# A Minibinder on the Face of a Four-Helix Bundle

A phenylalanine lies on the surface of the target, a bacterial four-helix bundle protein, with an arginine and a lysine nearby on the same helix. An 88-residue minibinder is modelled with its third helix across this face. All structures and binding effects described here are computed, and none is an experimental finding.

Target: MKLEEFKVYQLSMEIAEKIWAIVDGWNYFAKDTVGKQLVRAVDSVAANLSEGYGRYHFRESINFSCDSRGSLFETKTWLTKARNRKLLKTSDYLLFSQQIYDIGVRLNNYIKSIGKINNHKYNGAANDN

Starting binder: MSSKGKKKVSKKKGYKLVLEVLKNSNGEYTPETKKKIMEVLDRLNPFDRFDARMKLFFAVHDAYNATPREGYEILVKLVKKILKELDQ

Structure prediction before any mutation:
Amino acid sequence: MKLEEFKVYQLSMEIAEKIWAIVDGWNYFAKDTVGKQLVRAVDSVAANLSEGYGRYHFRESINFSCDSRGSLFETKTWLTKARNRKLLKTSDYLLFSQQIYDIGVRLNNYIKSIGKINNHKYNGAANDN
Amino acid sequence: MSSKGKKKVSKKKGYKLVLEVLKNSNGEYTPETKKKIMEVLDRLNPFDRFDARMKLFFAVHDAYNATPREGYEILVKLVKKILKELDQ
């Protein structure tokens, strides 16, 4: 299965483009502060997924997928700040919040599934860093 | 005798313990209440912990300018709903 067919990755790319389009319309101060942080955080969700997907070692794939989960919480934080600072109307905030939540559920399930698949192979004193 | 409990708990027991923390919070979701909830969630396996953190954290943040009382009410309602669903 190609990375492009990975549903969590597809959804992460889609929300990142939607957030970009909104941030692109903000004034310079908002772009240079909240916008930078929000775009970086949401782009990191997909970027960390692509890094984990391409890794040879199972443990590294898990680690990058867990990094994507952290980026989701960071994205939620910056969306909340954007709403509180009136840069994002409440309806858009709630829509993005739900989309991030759905990605988080799918990502968590993905990490759980790859852990189950490899539990029989991986055990104990591994030489991996 | 330690009451910290390093012993892992099931998802259902974890939410029951969260509900008990809320019942003992004097009707307010404060930083202290949040800390006690997070301690309970740390007893879940990592996957259930992340799921629970998302559900609880997102619900409070989605409420604009929620007071400690409103945060309490949101979480009690949510945890009771989750427990009802887990019984099915």

Every swap is made in the binder, and each variant is built on and compared with the best design so far.

## Leucine in place of Pro46 and Phe50

With leucine in place of both Pro46 and Phe50, the binder is predicted to bind far worse, and the model cannot place it reliably. Pro46 only grazes the target's Arg69, whereas Phe50 rests against Arg69, Phe73, Gly104 and Asn108. Losing the ring is a plausible cause, but the swaps cannot be separated here.

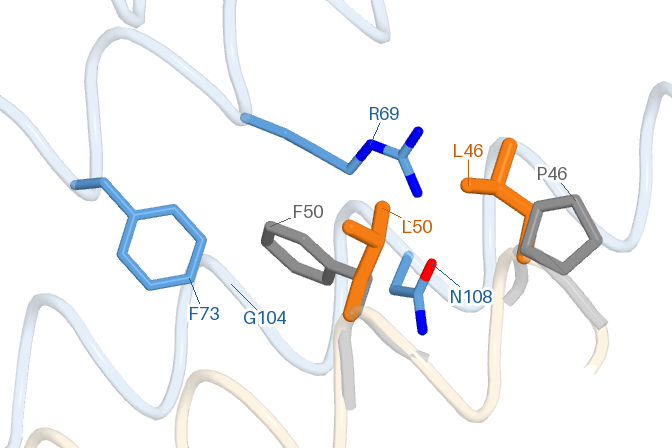
Leucine in place of Pro46 and Phe50, overlaid on the earlier pose near target Arg69, Phe73, Gly104 and Asn108, with old side chains gray, new ones orange and target residues blue. Dashes in these pictures mark polar contacts in a single prediction; the text follows the consensus of the predictions, so the two can differ.

## Asparagine in place of Phe50

Asparagine in place of Phe50 is expected to hurt greatly, leaving the binding geometry uncertain. A small polar amide probably cannot cover the target's Phe73 and Gly104 as a broad ring does.

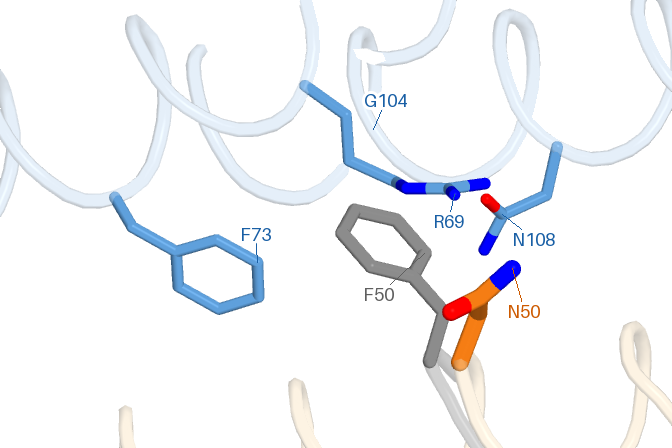
Asparagine in place of Phe50, with target Arg69, Phe73, Gly104 and Asn108.

## Aspartate in place of Met54

Aspartate in place of Met54 is predicted to diminish binding sharply, and no dependable complex emerges. Methionine lies among the target's Phe73, Tyr101, Gly104 and Val105. This largely nonpolar patch probably offers a carboxylate little in return for the water it must shed.

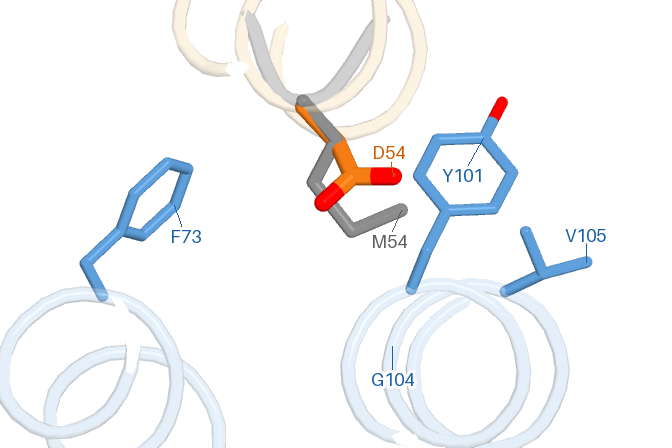
Aspartate in place of Met54, overlaid on the earlier pose near target Phe73, Tyr101, Gly104 and Val105.

## Glutamine in place of Phe58

The variant with glutamine in place of Phe58 is predicted to bind much worse and has no well-defined placement. The ring nestles against the target's Lys76, Ile100 and Tyr101, whose hydrocarbon surfaces seem poorly served by an amide.

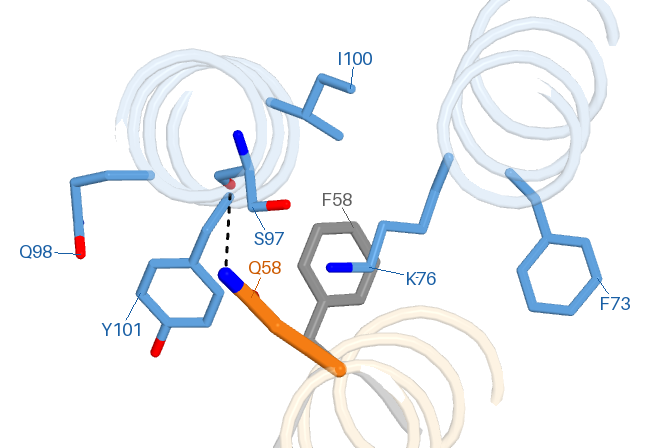
Glutamine in place of Phe58, with target Lys76, Ile100 and Tyr101.

## Glycine in place of Pro46

Glycine in place of Pro46 is expected to help, and it is carried forward. Like proline, it only brushes the target, at Arg69 and now Ala125. The binder's Phe47 gains contact with the target's Tyr122, while its Asp62 loses a hydrogen bond to Tyr93. A freer backbone may let the helix settle, though the contacts give no clear explanation.

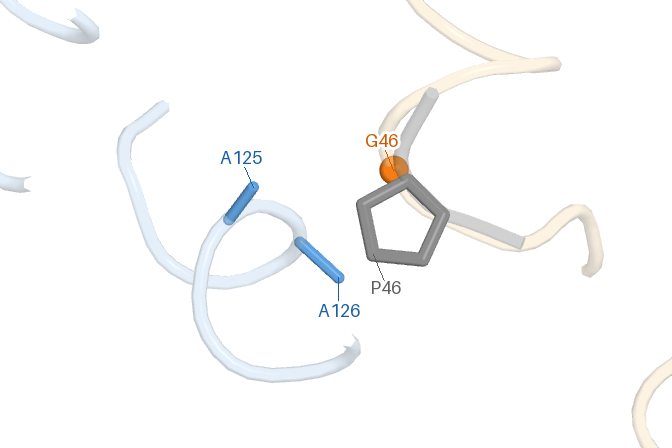
Glycine in place of Pro46, with target Ala125 and Ala126.

## Asparagine in place of Phe47

Asparagine in place of Phe47 leaves predicted binding about the same and is not kept. Contact with the target's Ile111 and Tyr122 disappears, but a hydrogen bond to Arg69 forms. The backbone hydrogen bond to Asn108 and the contact with Lys112 survive. The polar gain may offset the lost packing.

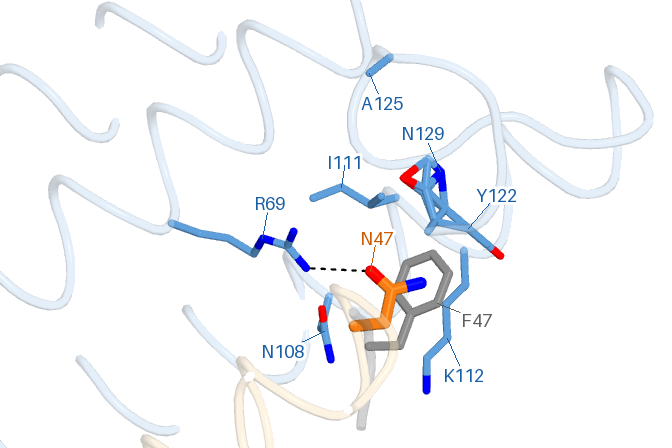
Asparagine in place of Phe47, with target Arg69, Asn108, Ile111, Lys112 and Tyr122.

## Histidine in place of Lys55, isoleucine in place of Phe58

Together, histidine in place of Lys55 and isoleucine in place of Phe58 are expected to hurt badly, with no trustworthy docking. Both original residues lean on the target's Tyr101, and Phe58 also meets Lys76 and Ile100. Branched isoleucine may fit poorly despite being nonpolar, but either swap could be responsible.

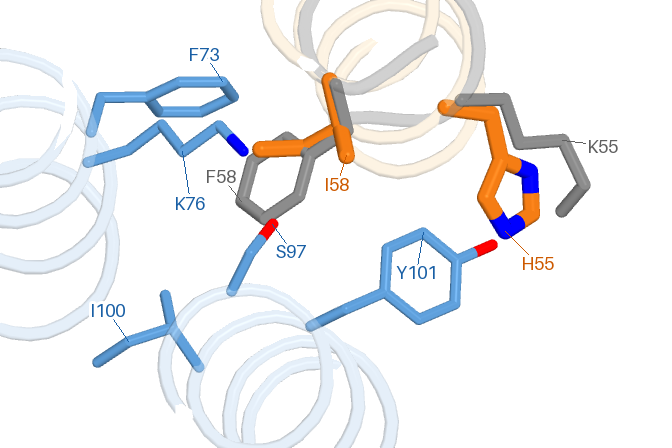
Histidine in place of Lys55 and isoleucine in place of Phe58, overlaid on the earlier pose near target Lys76, Ile100 and Tyr101.

## Aspartate in place of Tyr64

With aspartate in place of Tyr64, the design is predicted to bind far worse, and its position becomes uncertain. The tyrosine extends from a binder loop to the target's Arg83 and Asn84. An acid might seem suited to the arginine, so the contacts do not readily explain the loss, though aspartate may be too short.

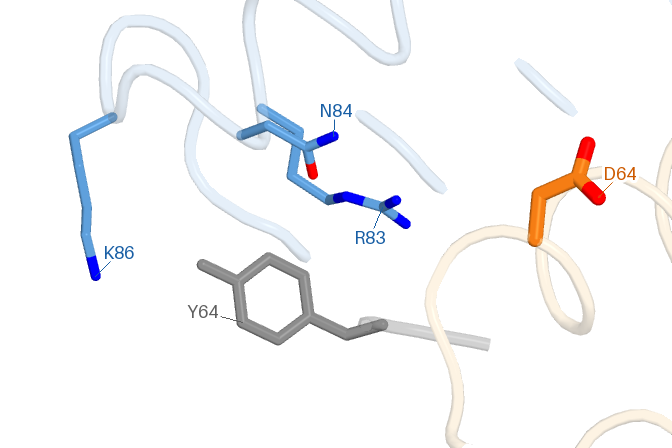
Aspartate in place of Tyr64, overlaid on the earlier pose near target Arg83, Asn84 and Lys86.

## Aspartate in place of His61

Aspartate in place of His61 is predicted to boost binding and joins the best design so far. It keeps a backbone hydrogen bond to the target's Arg83, loses one to Tyr93, and settles against Lys76 and Thr80. The binder's Asp62 regains its bond to Tyr93, while its Phe57 leaves Phe73 and Lys76. Negative charge plausibly suits this basic area, although the aspartate shows no salt bridge.

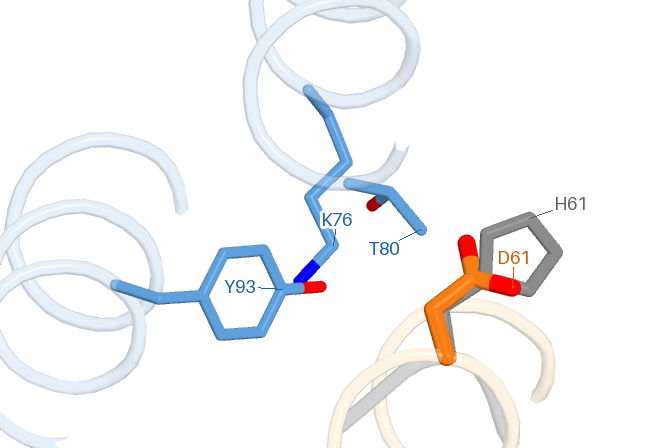
Aspartate in place of His61, with target Lys76, Thr80 and Tyr93.

## Asparagine in place of Phe47, with Asp61 present

On this new background, asparagine in place of Phe47 again makes little predicted difference and is set aside. The ring's contacts with the target's Ile111, Tyr122 and Gly124 give way to a hydrogen bond to Arg69 and a main-chain bond with Asn123. The position appears to accept either chemistry.

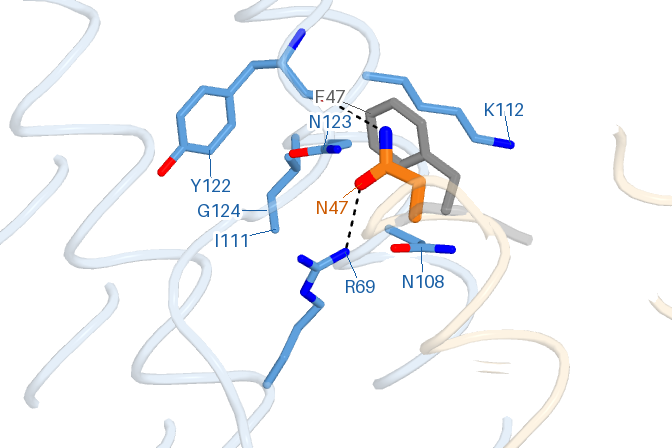
Asparagine in place of Phe47, with target Arg69, Asn108, Ile111, Tyr122 and Asn123.

## Phenylalanine in place of Met54

Phenylalanine in place of Met54 is predicted to diminish binding greatly. The ring still meets the target's Phe73 and Tyr101 but trades Gly104 and Val105 for Lys76 and Ile100. The binder's Phe58 loses Ile100, and its Phe50 and Phe47 lose interactions with Asn108. Nonpolar character alone seems insufficient: flexible methionine probably fits where a rigid ring displaces its neighbours.

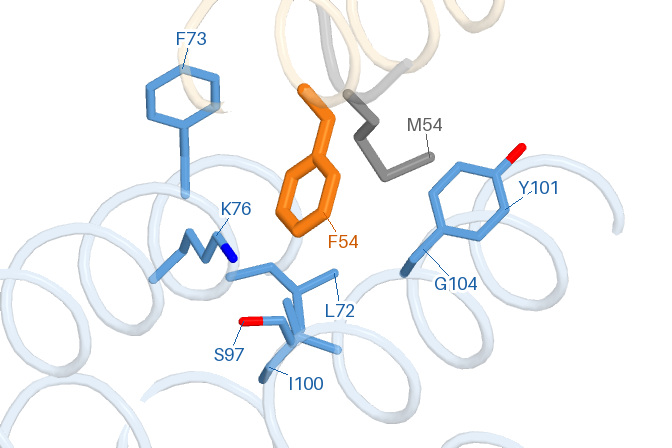
Phenylalanine in place of Met54, with target Phe73, Lys76, Ile100, Tyr101 and Gly104.

## Glutamine in place of Tyr64

With glutamine in place of Tyr64, predicted binding is essentially unchanged, and tyrosine stays. A hydrogen bond to the target's Thr90 replaces the contacts with Arg83 and Asn84. The ring thus appears dispensable, and glutamine's greater reach or lack of charge may distinguish it from aspartate.

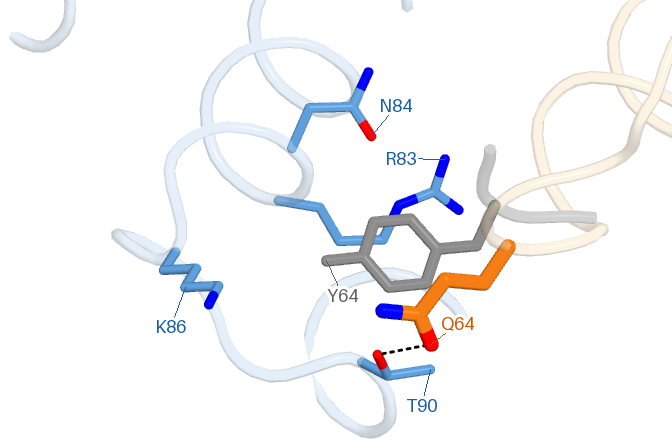
Glutamine in place of Tyr64, with target Arg83, Asn84 and Thr90.

## Serine in place of Phe58

Serine in place of Phe58 is expected to hurt severely. It hydrogen-bonds to the target's Lys76 but gives up the ring's contacts with Phe73, Ile100 and Tyr101. The binder's Phe50 also loses Asn108, and its Met54 loses Gly104. The new bond apparently cannot repay so much missing packing.

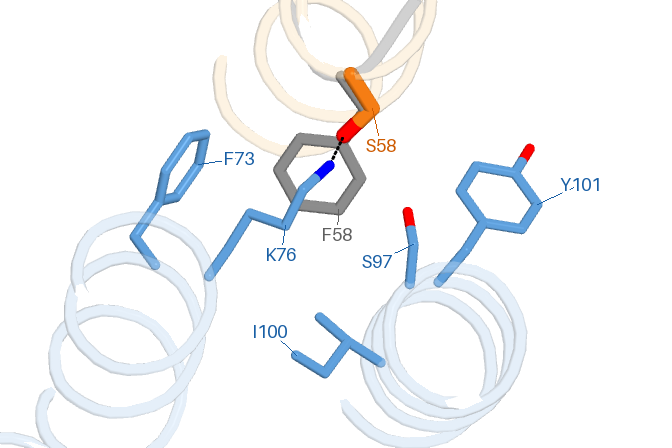
Serine in place of Phe58, with target Phe73, Lys76, Ile100 and Tyr101.

## Asparagine in place of Phe47, leucine in place of Gly71

The variant with asparagine in place of Phe47 and leucine in place of Gly71 is predicted to bind better, and both swaps are kept. Asn47 again exchanges much of the ring's packing for a hydrogen bond to the target's Arg69. Position 71, in the binder's fourth helix, makes no lasting target contact before or after. Since asparagine alone is neutral, the gain probably comes from leucine or the pairing. Leucine favors helices more than glycine and may steady the fold, but the contacts cannot show this.

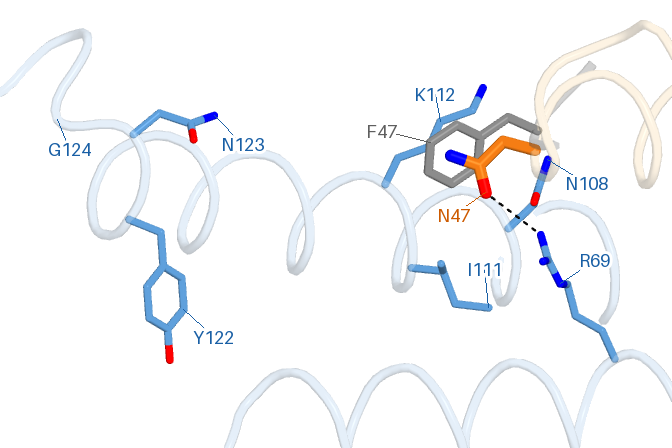
Asparagine in place of Phe47, with target Arg69, Asn108, Ile111 and Lys112.

## Glutamate in place of Phe58

Glutamate in place of Phe58 is predicted to diminish binding steeply, with no credible arrangement of the partners. Although the target's Lys76 offers an opposite charge, the ring's other neighbours are Phe73, Ile100 and Tyr101. As with glutamine and serine, losing nonpolar bulk is the likely cost.

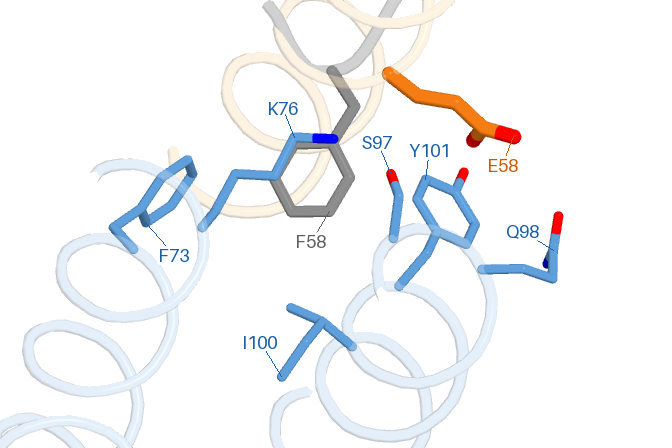
Glutamate in place of Phe58, overlaid on the earlier pose near target Phe73, Lys76, Ile100 and Tyr101.

## Serine in place of Asp62

With serine in place of Asp62, the binder is predicted to bind worse. Aspartate forms a salt bridge with the target's Lys76, hydrogen-bonds to Tyr93 and Ser97, and touches Leu94. Serine manages only a hydrogen bond to Lys76, probably lacking the charge and reach for this network.

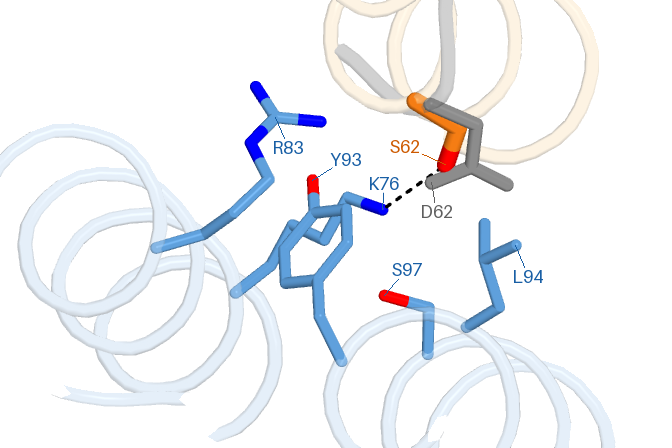
Serine in place of Asp62, with target Lys76, Tyr93, Leu94 and Ser97.

## The resulting design

The best design overall carries Gly46, Asn47, Asp61 and Leu71. It is predicted to bind far better than the starting binder, with a confidently modelled interface.

Final binder: MSSKGKKKVSKKKGYKLVLEVLKNSNGEYTPETKKKIMEVLDRLNGNDRFDARMKLFFAVDDAYNATPRELYEILVKLVKKILKELDQ

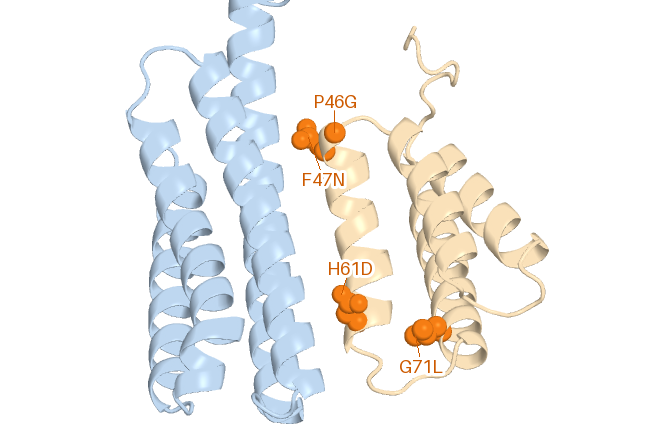
The final complex, with the target pale blue, the binder pale orange and side chains that differ from the start as orange spheres.

## What this target wants

The predictions favor a nonpolar stripe of binder residues 50, 54 and 58 across the target's Phe73, Ile100, Tyr101 and Gly104, with phenylalanine at each end and flexible methionine between. Beside it they favor aspartates at 61 and 62, near the target's Lys76, with Asp62 also bonding to Tyr93 and Ser97.

The margins are more forgiving: binder position 47 accepts phenylalanine or asparagine, and 64 accepts tyrosine or glutamine. Glycine is favored at 46, as is leucine at 71 when paired with Asn47. The predictions argue against polar or charged residues in the stripe, a rigid ring at 54, serine at 62 and aspartate at 64.